A lone tryptophan marks one side of this binding site on a RICIN domain-containing protein from Streptomyces. Beside it runs a loop of mostly small residues, with a pair of acidic side chains nearby. The binder is a 93-residue miniprotein that meets this surface with a four-stranded sheet.

Target sequence: MSDTSDADTKTSSDKVVADSKDGTVAGRTLTGLQSGKCLSGGSAGALLTIRTCDGAADQRWDFRPDGTARSLGLCMDLVGASKDNGTAIRVAACTGAAAQQFHLNATEDLVAQYAAKCVDVYDRRSADGTRAVLWPCTGAANQTWTRQ

Starting binder: SEEVVKEVLKEIKKDAEEFKEVLKDPESYLVVFIRLKDKDGNIVYVRAEAKSLDEVEKILYEYSEGIESVNIKFKTPDGKVETKMYELKFLSQ

The predicted pose of the binder on its target:
Amino acid sequence: MSDTSDADTKTSSDKVVADSKDGTVAGRTLTGLQSGKCLSGGSAGALLTIRTCDGAADQRWDFRPDGTARSLGLCMDLVGASKDNGTAIRVAACTGAAAQQFHLNATEDLVAQYAAKCVDVYDRRSADGTRAVLWPCTGAANQTWTRQ
Amino acid sequence: SEEVVKEVLKEIKKDAEEFKEVLKDPESYLVVFIRLKDKDGNIVYVRAEAKSLDEVEKILYEYSEGIESVNIKFKTPDGKVETKMYELKFLSQ
Repeated sequence: MSDTSDADTKTSSDKVVADSKDGTVAGRTLTGLQSGKCLSGGSAGALLTIRTCDGAADQRWDFRPDGTARSLGLCMDLVGASKDNGTAIRVAACTGAAAQQFHLNATEDLVAQYAAKCVDVYDRRSADGTRAVLWPCTGAANQTWTRQ
Repeated sequence: SEEVVKEVLKEIKKDAEEFKEVLKDPESYLVVFIRLKDKDGNIVYVRAEAKSLDEVEKILYEYSEGIESVNIKFKTPDGKVETKMYELKFLSQ
């Protein structure tokens, strides 16, 4: 932890580093309002699903100043950079691509800016392994994500 | 249709006390999401903000054609986000 960060300038990087509090895995869970389950990634290429929240590192999401949402150092990513309804969402190496821009807004919609659409639990299902897909923002509980 | 709007409003009014409690805070608002099918068969998604139940009603009448669902999202006084979902398959054919 750097404590000589006071360069007395307007750099914001020292505020971001404040989240490196004790060496714990960065990020928070994203718990679906409808299911009560955690948005889960995995190793590179893994498709996002919901799964019972178990504290695993692949269920922790770190929203970065560069607009990426990261789990295990991998970026939330629209497969094929597609904007189509139903597009699969995965974790992938971070590339800086627009298809890796995601944010959680004030009403807890998880928005893919590139497509102007939301992360949606497929068919409003709640079972472990249910896919998260890209879908128009509906305001429904299966598109509402509480960061914990 | 205006008949569908009346049916949806009837269901929304069952939650009116909760919405009024939220709206006591002048900084608060409801977010109304509408899924509808237009006259060409296209699915359209609408998002609009409302600071009163009268405004909710006005929004619904503005987008009355082809309504399939209405969701109302809001932040409760304790800071939690809630959504009330009014699905037409429960309310009509």

Every structure and binding effect described here is computed, and none has been measured. Each mutant is built on the running best and compared with it. Swaps are always in the binder, and the residues they contact belong to the target.

## Lys73Arg and Glu87Asp

Lys73, on the binder's third strand, forms a salt bridge with the target's Asp109, hydrogen-bonds to Thr144 and the Thr107 backbone, and rests against Gly139. Glu87, on the fourth, pairs with Arg124.

The predicted verdict on Lys73Arg with Glu87Asp is sharply reduced binding, with no reliable pose. Both swaps preserve charge, so geometry may be the problem: arginine has a bulkier tip, and aspartate a shorter reach.

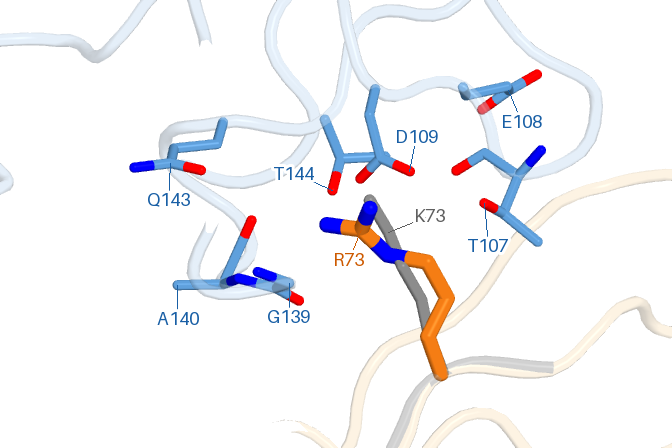
Lys73Arg laid onto the earlier pose near Thr107, Asp109 and Thr144, with the old side chain gray, the new one orange and target residues blue. These views use one predicted model apiece and draw its polar contacts as dashes; a bond that most other predictions lack is treated as absent in the text.

## Tyr45Phe and Val81Gln

Tyr45, on the second strand, hydrogen-bonds to the target's Trp135 and lies against Pro136 and Thr138. Val81, on the fourth, touches Thr107 and Glu108.

This variant is predicted to engage the target far less strongly than the running best, and finds no convincing placement. Losing the hydroxyl could hurt, as could replacing a compact, strand-friendly valine with flexible glutamine.

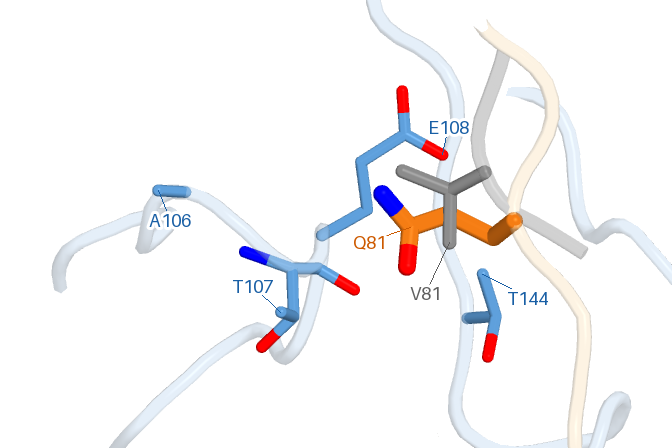
Val81Gln beside the target's Ala106, Thr107 and Glu108.

## Phe33Leu and Thr83Tyr

Phe33, on the first strand, covers the target's Cys137, Thr138 and Gly139. Thr83, on the fourth, hydrogen-bonds to the Gly139 backbone and touches Ala140 and Ala141.

Against the target, this mutant is expected to perform far worse than the running best. Its pose is uncertain. Leucine lacks a flat face to lay on the loop, and tyrosine may be too large for threonine's spot.

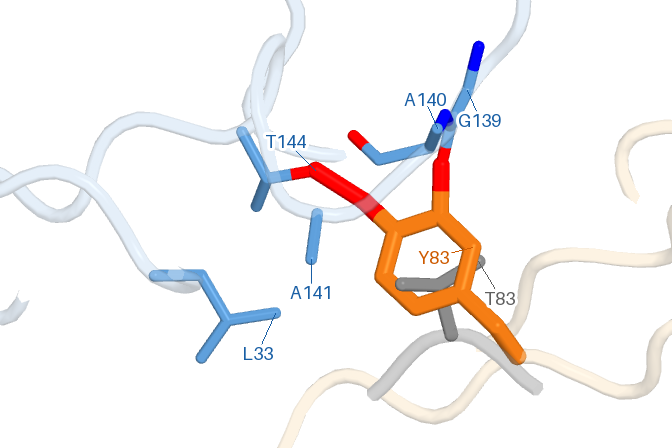
Thr83Tyr beside the target's Gly139, Ala140 and Ala141.

## Asn71Thr and Val81Asn

Asn71, on the third strand, hydrogen-bonds to the backbone of the target's Thr138 and contacts Gly139 and Ala140. Val81 sits against Thr107 and Glu108.

The computed verdict is much weaker binding, without a trustworthy pose. Threonine may fall short of the backbone partner, while asparagine at 81 gives up a nonpolar contact and suits a strand less well.

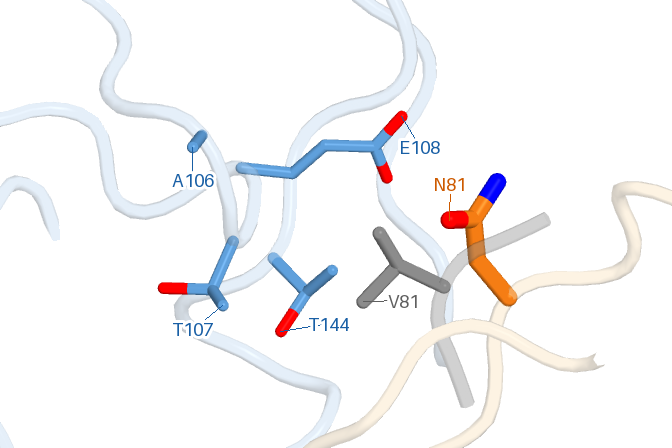
Val81Asn laid onto the earlier pose near the target's Thr107 and Glu108.

## Arg35Tyr and Asn71Leu

Arg35, on the first strand, has no lasting contact with the target, whereas Asn71 holds the Thr138 backbone.

The variant is modelled as engaging far less strongly than the running best, and no dependable complex emerges. Leucine is about asparagine's size, but its side chain cannot hydrogen-bond. That is a plausible cause, though the new ring at 35 may contribute.

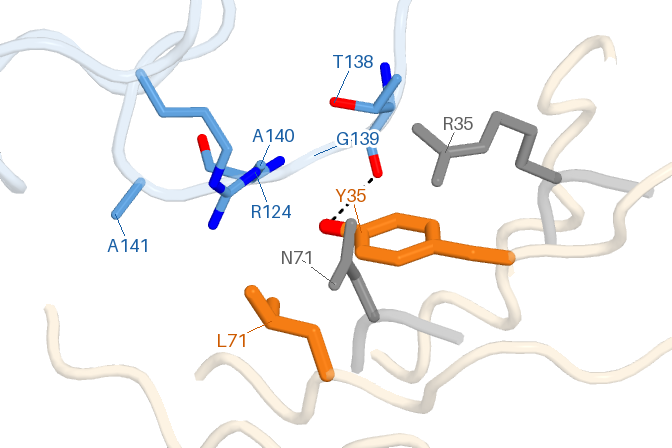
Asn71Leu and Arg35Tyr with the target's Arg124, Thr138, Gly139 and Ala140.

## Phe33Gly and Tyr45Phe

These swaps alter neighboring rings: Phe33 over the target's Cys137 to Gly139, and Tyr45 by Trp135, Pro136 and Thr138.

The mutant is predicted to perform worse than the running best. Gly33 only grazes Thr138, and Phe45 keeps the same neighbors without the hydrogen bond. The binder's Tyr29 and Val31 reach Thr107 and its Arg47 pairs with Asp109, but Met85 leaves Ala140 and Ala141. Those gains apparently cannot make up for the losses along the loop.

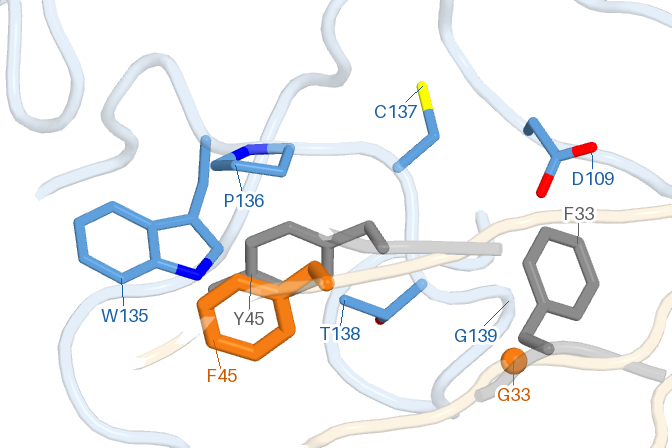
Tyr45Phe and Phe33Gly beside the target's Asp109 and the stretch from Trp135 to Gly139.

## Thr83Val and Met85Arg

Thr83 and Met85, both on the fourth strand, lean on the target's Ala140 and Ala141. Thr83 also bonds to the Gly139 backbone.

The predicted verdict is greatly improved binding, and this mutant becomes the running best. Val83 sits against Ala140, a natural nonpolar match. Arg85 lands near the target's Arg124, a like-charge pairing that hardly explains a gain. Elsewhere, the binder's Tyr29 now rests on Thr107 and hydrogen-bonds to its backbone and to Glu108, while Asn71 and Lys73 lose their packing on Gly139. The benefit may come from this resettling of the sheet, and neither swap can be credited alone.

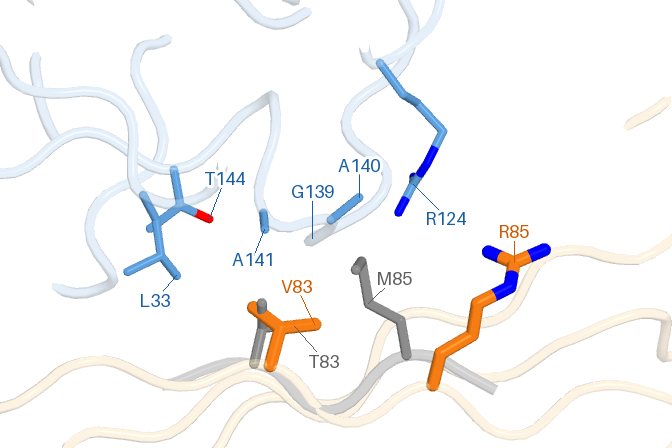
Thr83Val and Met85Arg beside the target's Arg124, Gly139, Ala140 and Ala141.

## Val31Glu and Asn71Thr

In the new running best, Val31 on the first strand touches the target's Thr107, and Asn71 still bonds to the Thr138 backbone.

This variant is expected to engage the target much less strongly, and has no credible pose. Glu31 would bring negative charge close to Asp109, and Thr71 again removes the amide.

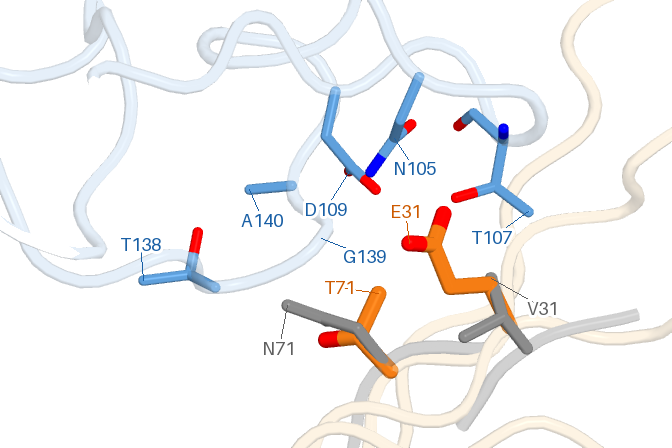
Asn71Thr and Val31Glu laid onto the earlier pose near the target's Thr107, Asp109 and Thr138.

## Phe33Ser and Asn71Gln

Both old residues grip the same target loop, Phe33 by covering Cys137 to Gly139 and Asn71 through the Thr138 backbone.

The mutant is computed to perform far worse than the running best, with its placement unresolved. Serine leaves most of the ring's space empty. Glutamine keeps the amide, but its extra carbon may carry it past its partner.

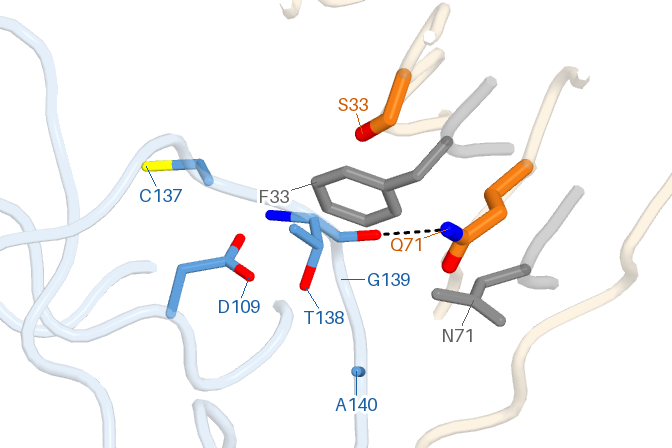
Phe33Ser and Asn71Gln beside the target's Cys137, Thr138 and Gly139.

## Tyr29Val and Phe33Tyr

Tyr29, on the first strand, contacts the target's Ala106 and Thr107 and hydrogen-bonds to Glu108 and the Thr107 backbone. Phe33 lies over Cys137 to Gly139.

The modelled verdict is reduced binding. Tyr33 keeps the loop contacts and adds a hydrogen bond to Asp109, but Val29 has no stable hold on the target. The binder also loses Arg47's bond to Thr107 and Lys75's salt bridge with Glu108. A weaker grip on this edge probably outweighs the new bond.

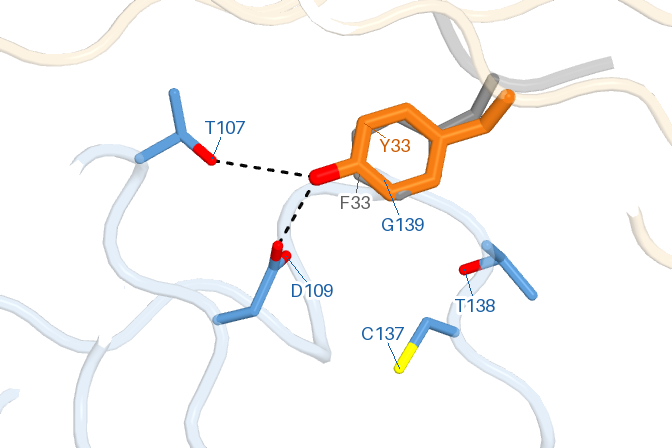
Phe33Tyr beside the target's Asp109, Cys137, Thr138 and Gly139.

## Phe33Tyr and Arg35Ile

Phe33, which covers the target's Cys137 to Gly139, again gains a hydroxyl. Its partner this time is a swap at Arg35, which makes no consistent contact.

The variant is predicted to engage the target more strongly than the running best, and takes its place. Tyr33 hydrogen-bonds to Asp109 while resting on Thr138 and Gly139, and Ile35 meets Thr138. The binder's Asn71 and Lys73 return to Gly139. Tyrosine seems to connect the loop with the acidic patch, and isoleucine offers a nonpolar partner for threonine's methyl group, though their separate contributions are unknown.

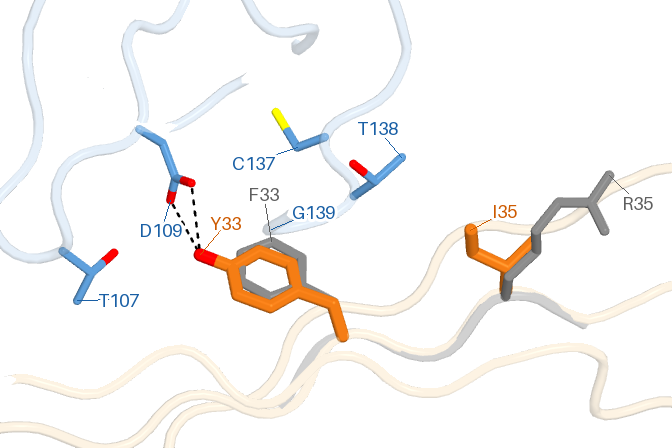
Phe33Tyr and Arg35Ile with the target's Asp109, Thr138 and Gly139.

## Glu2Asp and Lys20Glu

Glu2 and Lys20 sit on the binder's first helix, and neither has a regular contact with the target.

This mutant is expected to perform worse than the running best. The new residues also stay clear of the interface, yet the binder's Tyr29 lets go of Thr107 and Glu108 as Tyr33 and Lys73 pick up contacts with Thr107. The contacts do not reveal why such remote swaps would do this.

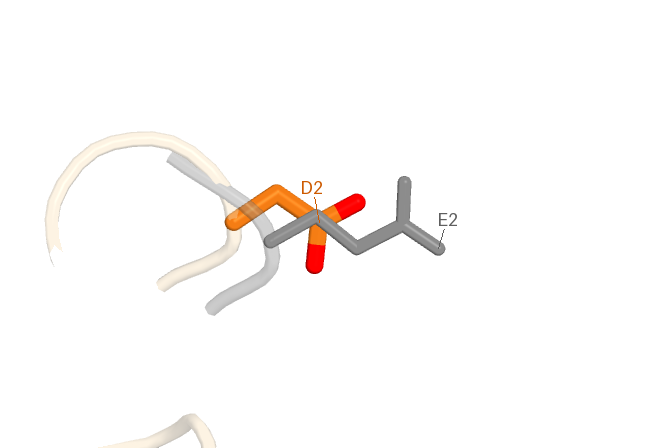
Glu2Asp, with no target residue near enough to draw.

## Tyr33Asn and Ile35Gln

Tyr33 links the target's Asp109 with Thr138 and Gly139, and Ile35 leans on Thr138.

The computed verdict is a large loss of binding. Asn33 still touches the loop but no longer bonds to Asp109, Gln35 drifts off the target, and the binder's Tyr29 loses its hold. Polarity alone seems a poor substitute for reach and nonpolar surface.

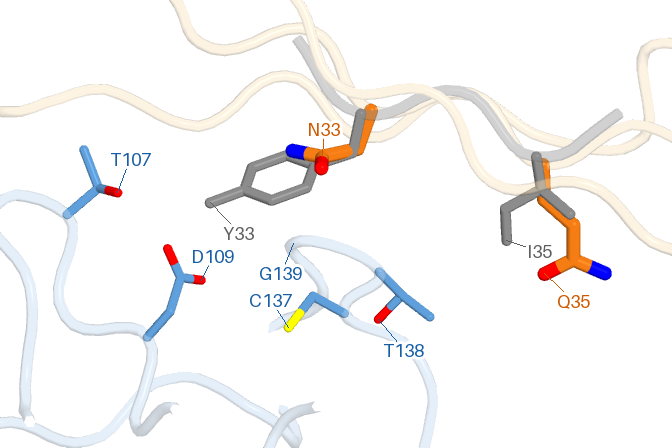
Tyr33Asn and Ile35Gln with the target's Asp109, Thr138 and Gly139.

## Val31Leu and Arg47Tyr

Val31 touches the target's Thr107. Arg47, on the second strand, hydrogen-bonds to that threonine and forms a salt bridge with Asp109.

The variant is predicted to engage far less strongly than the running best. Leu31 keeps the Thr107 contact, but Tyr47 lies against Cys137 in place of arginine's polar links, and the binder's Tyr29 comes away again. Losing a positive charge beside Asp109 is the likelier cause, although leucine's bulk could matter.

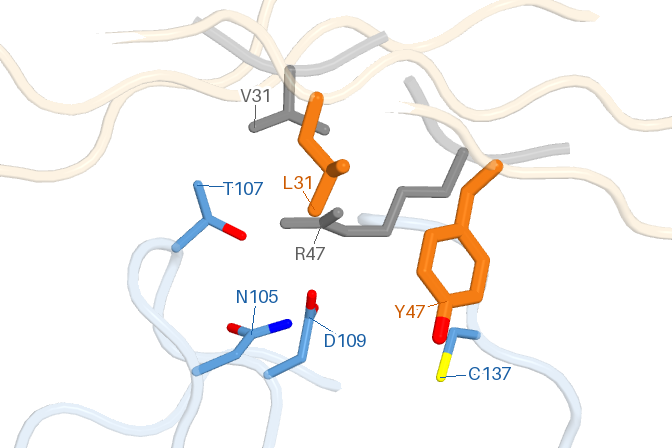
Arg47Tyr and Val31Leu beside the target's Thr107, Asp109 and Cys137.

## Tyr33Glu and Arg85Glu

Tyr33 bonds to the target's Asp109 and covers Thr138 and Gly139, while Arg85 sits close to Arg124.

In the prediction, this mutant performs far worse than the running best and lacks a reliable pose. Glu85 could in principle attract Arg124, but Glu33 removes the ring and would put an acid next to Asp109, which may overwhelm any benefit.

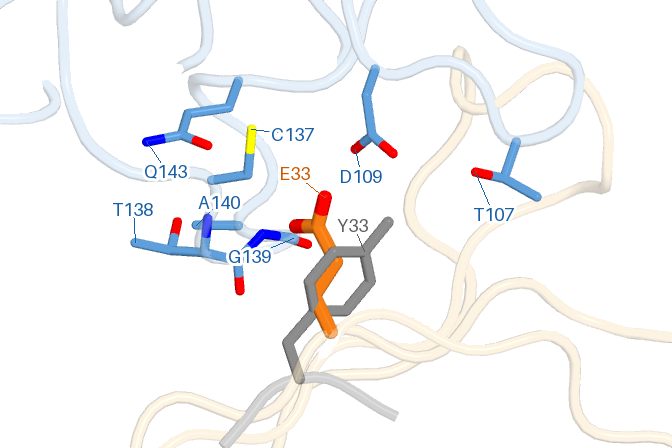
Tyr33Glu laid onto the earlier pose near the target's Asp109, Thr138 and Gly139.

## Lys73Ser and Arg85Pro

Lys73 pairs with the target's Asp109, hydrogen-bonds to Thr144 and the backbones of Thr107 and Glu108, and touches Gly139. Arg85 neighbors Arg124.

The expected verdict is drastically reduced binding, with no settled placement. Serine has neither the length nor the charge for lysine's network, and proline, lacking a backbone NH, may disrupt the fourth strand.

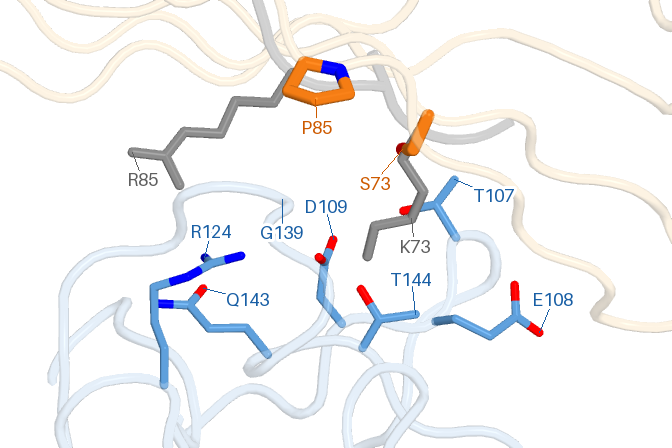
Lys73Ser and Arg85Pro laid onto the earlier pose near the target's Asp109, Arg124 and Thr144.

## Tyr33Val and Tyr45Phe

Tyr33 spans the target's Asp109, Thr138 and Gly139. Tyr45 rests on Pro136 and Thr138, without a hydrogen bond to Trp135 in this running best.

The variant is modelled as engaging the target much less strongly. Phe45 preserves its contacts, but Val33 reaches only Thr138. The binder's Ile35 slips off Thr138, and Tyr29 loses its hydrogen bonds. This points toward position 33, though the swaps are not tested apart.

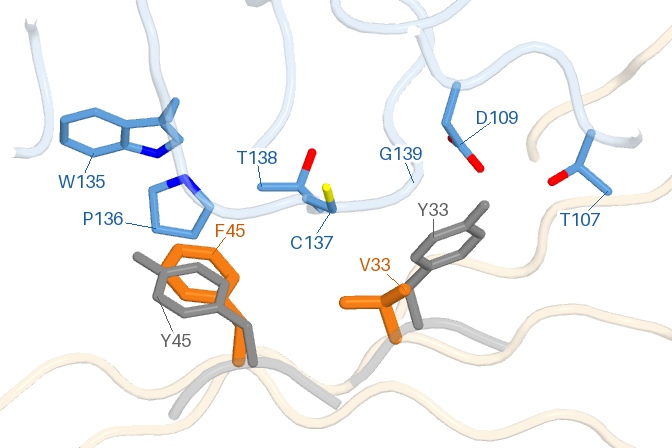
Tyr33Val and Tyr45Phe beside the target's Asp109, Pro136, Thr138 and Gly139.

## What this target wants

The best design overall carries Thr83Val and Met85Arg, followed by Phe33Tyr and Arg35Ile. It is predicted to bind far better than the starting binder, with a confidently modelled interface.

Final binder: SEEVVKEVLKEIKKDAEEFKEVLKDPESYLVVYIILKDKDGNIVYVRAEAKSLDEVEKILYEYSEGIESVNIKFKTPDGKVEVKRYELKFLSQ

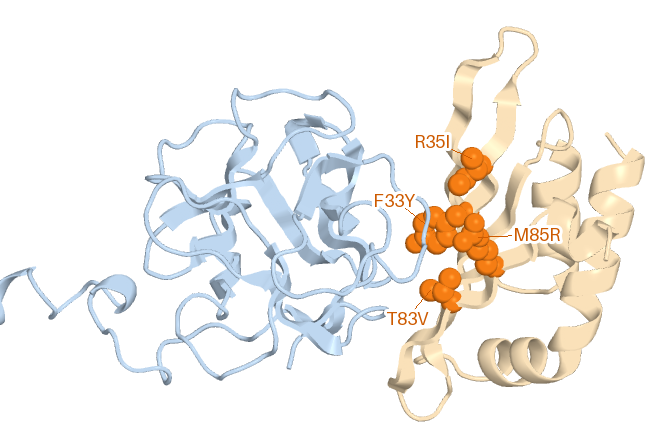
The final complex, with the target pale blue, the binder pale orange and the side chains that differ from the start as orange spheres.

At the target's Thr107, Glu108 and Asp109, the predictions favor positive charges and hydrogen-bond donors with enough reach: the binder's Lys73, Arg47 and Lys75, along with Tyr29. Several weaker mutants lose Tyr29's bonds even when it is unchanged. Compact valines at 31 and 81 supply packing alongside.

On the target's loop from Pro136 to Ala140, they favor close packing, with rings at binder positions 33 and 45, isoleucine at 35 and valine at 83. Tyr33 also reaches Asp109, and Asn71 fits the Thr138 backbone. Arg85 is part of the best design, but has no evident advantage of its own.

Because every swap came with a partner, these preferences are inferences. They argue against acids near the target's Asp109, losing the ring at binder position 33, polar amides at 81, and replacing Arg47, Asn71 or Lys73. At 71 and 73, even close chemical relatives appear only in mutants predicted to bind far worse.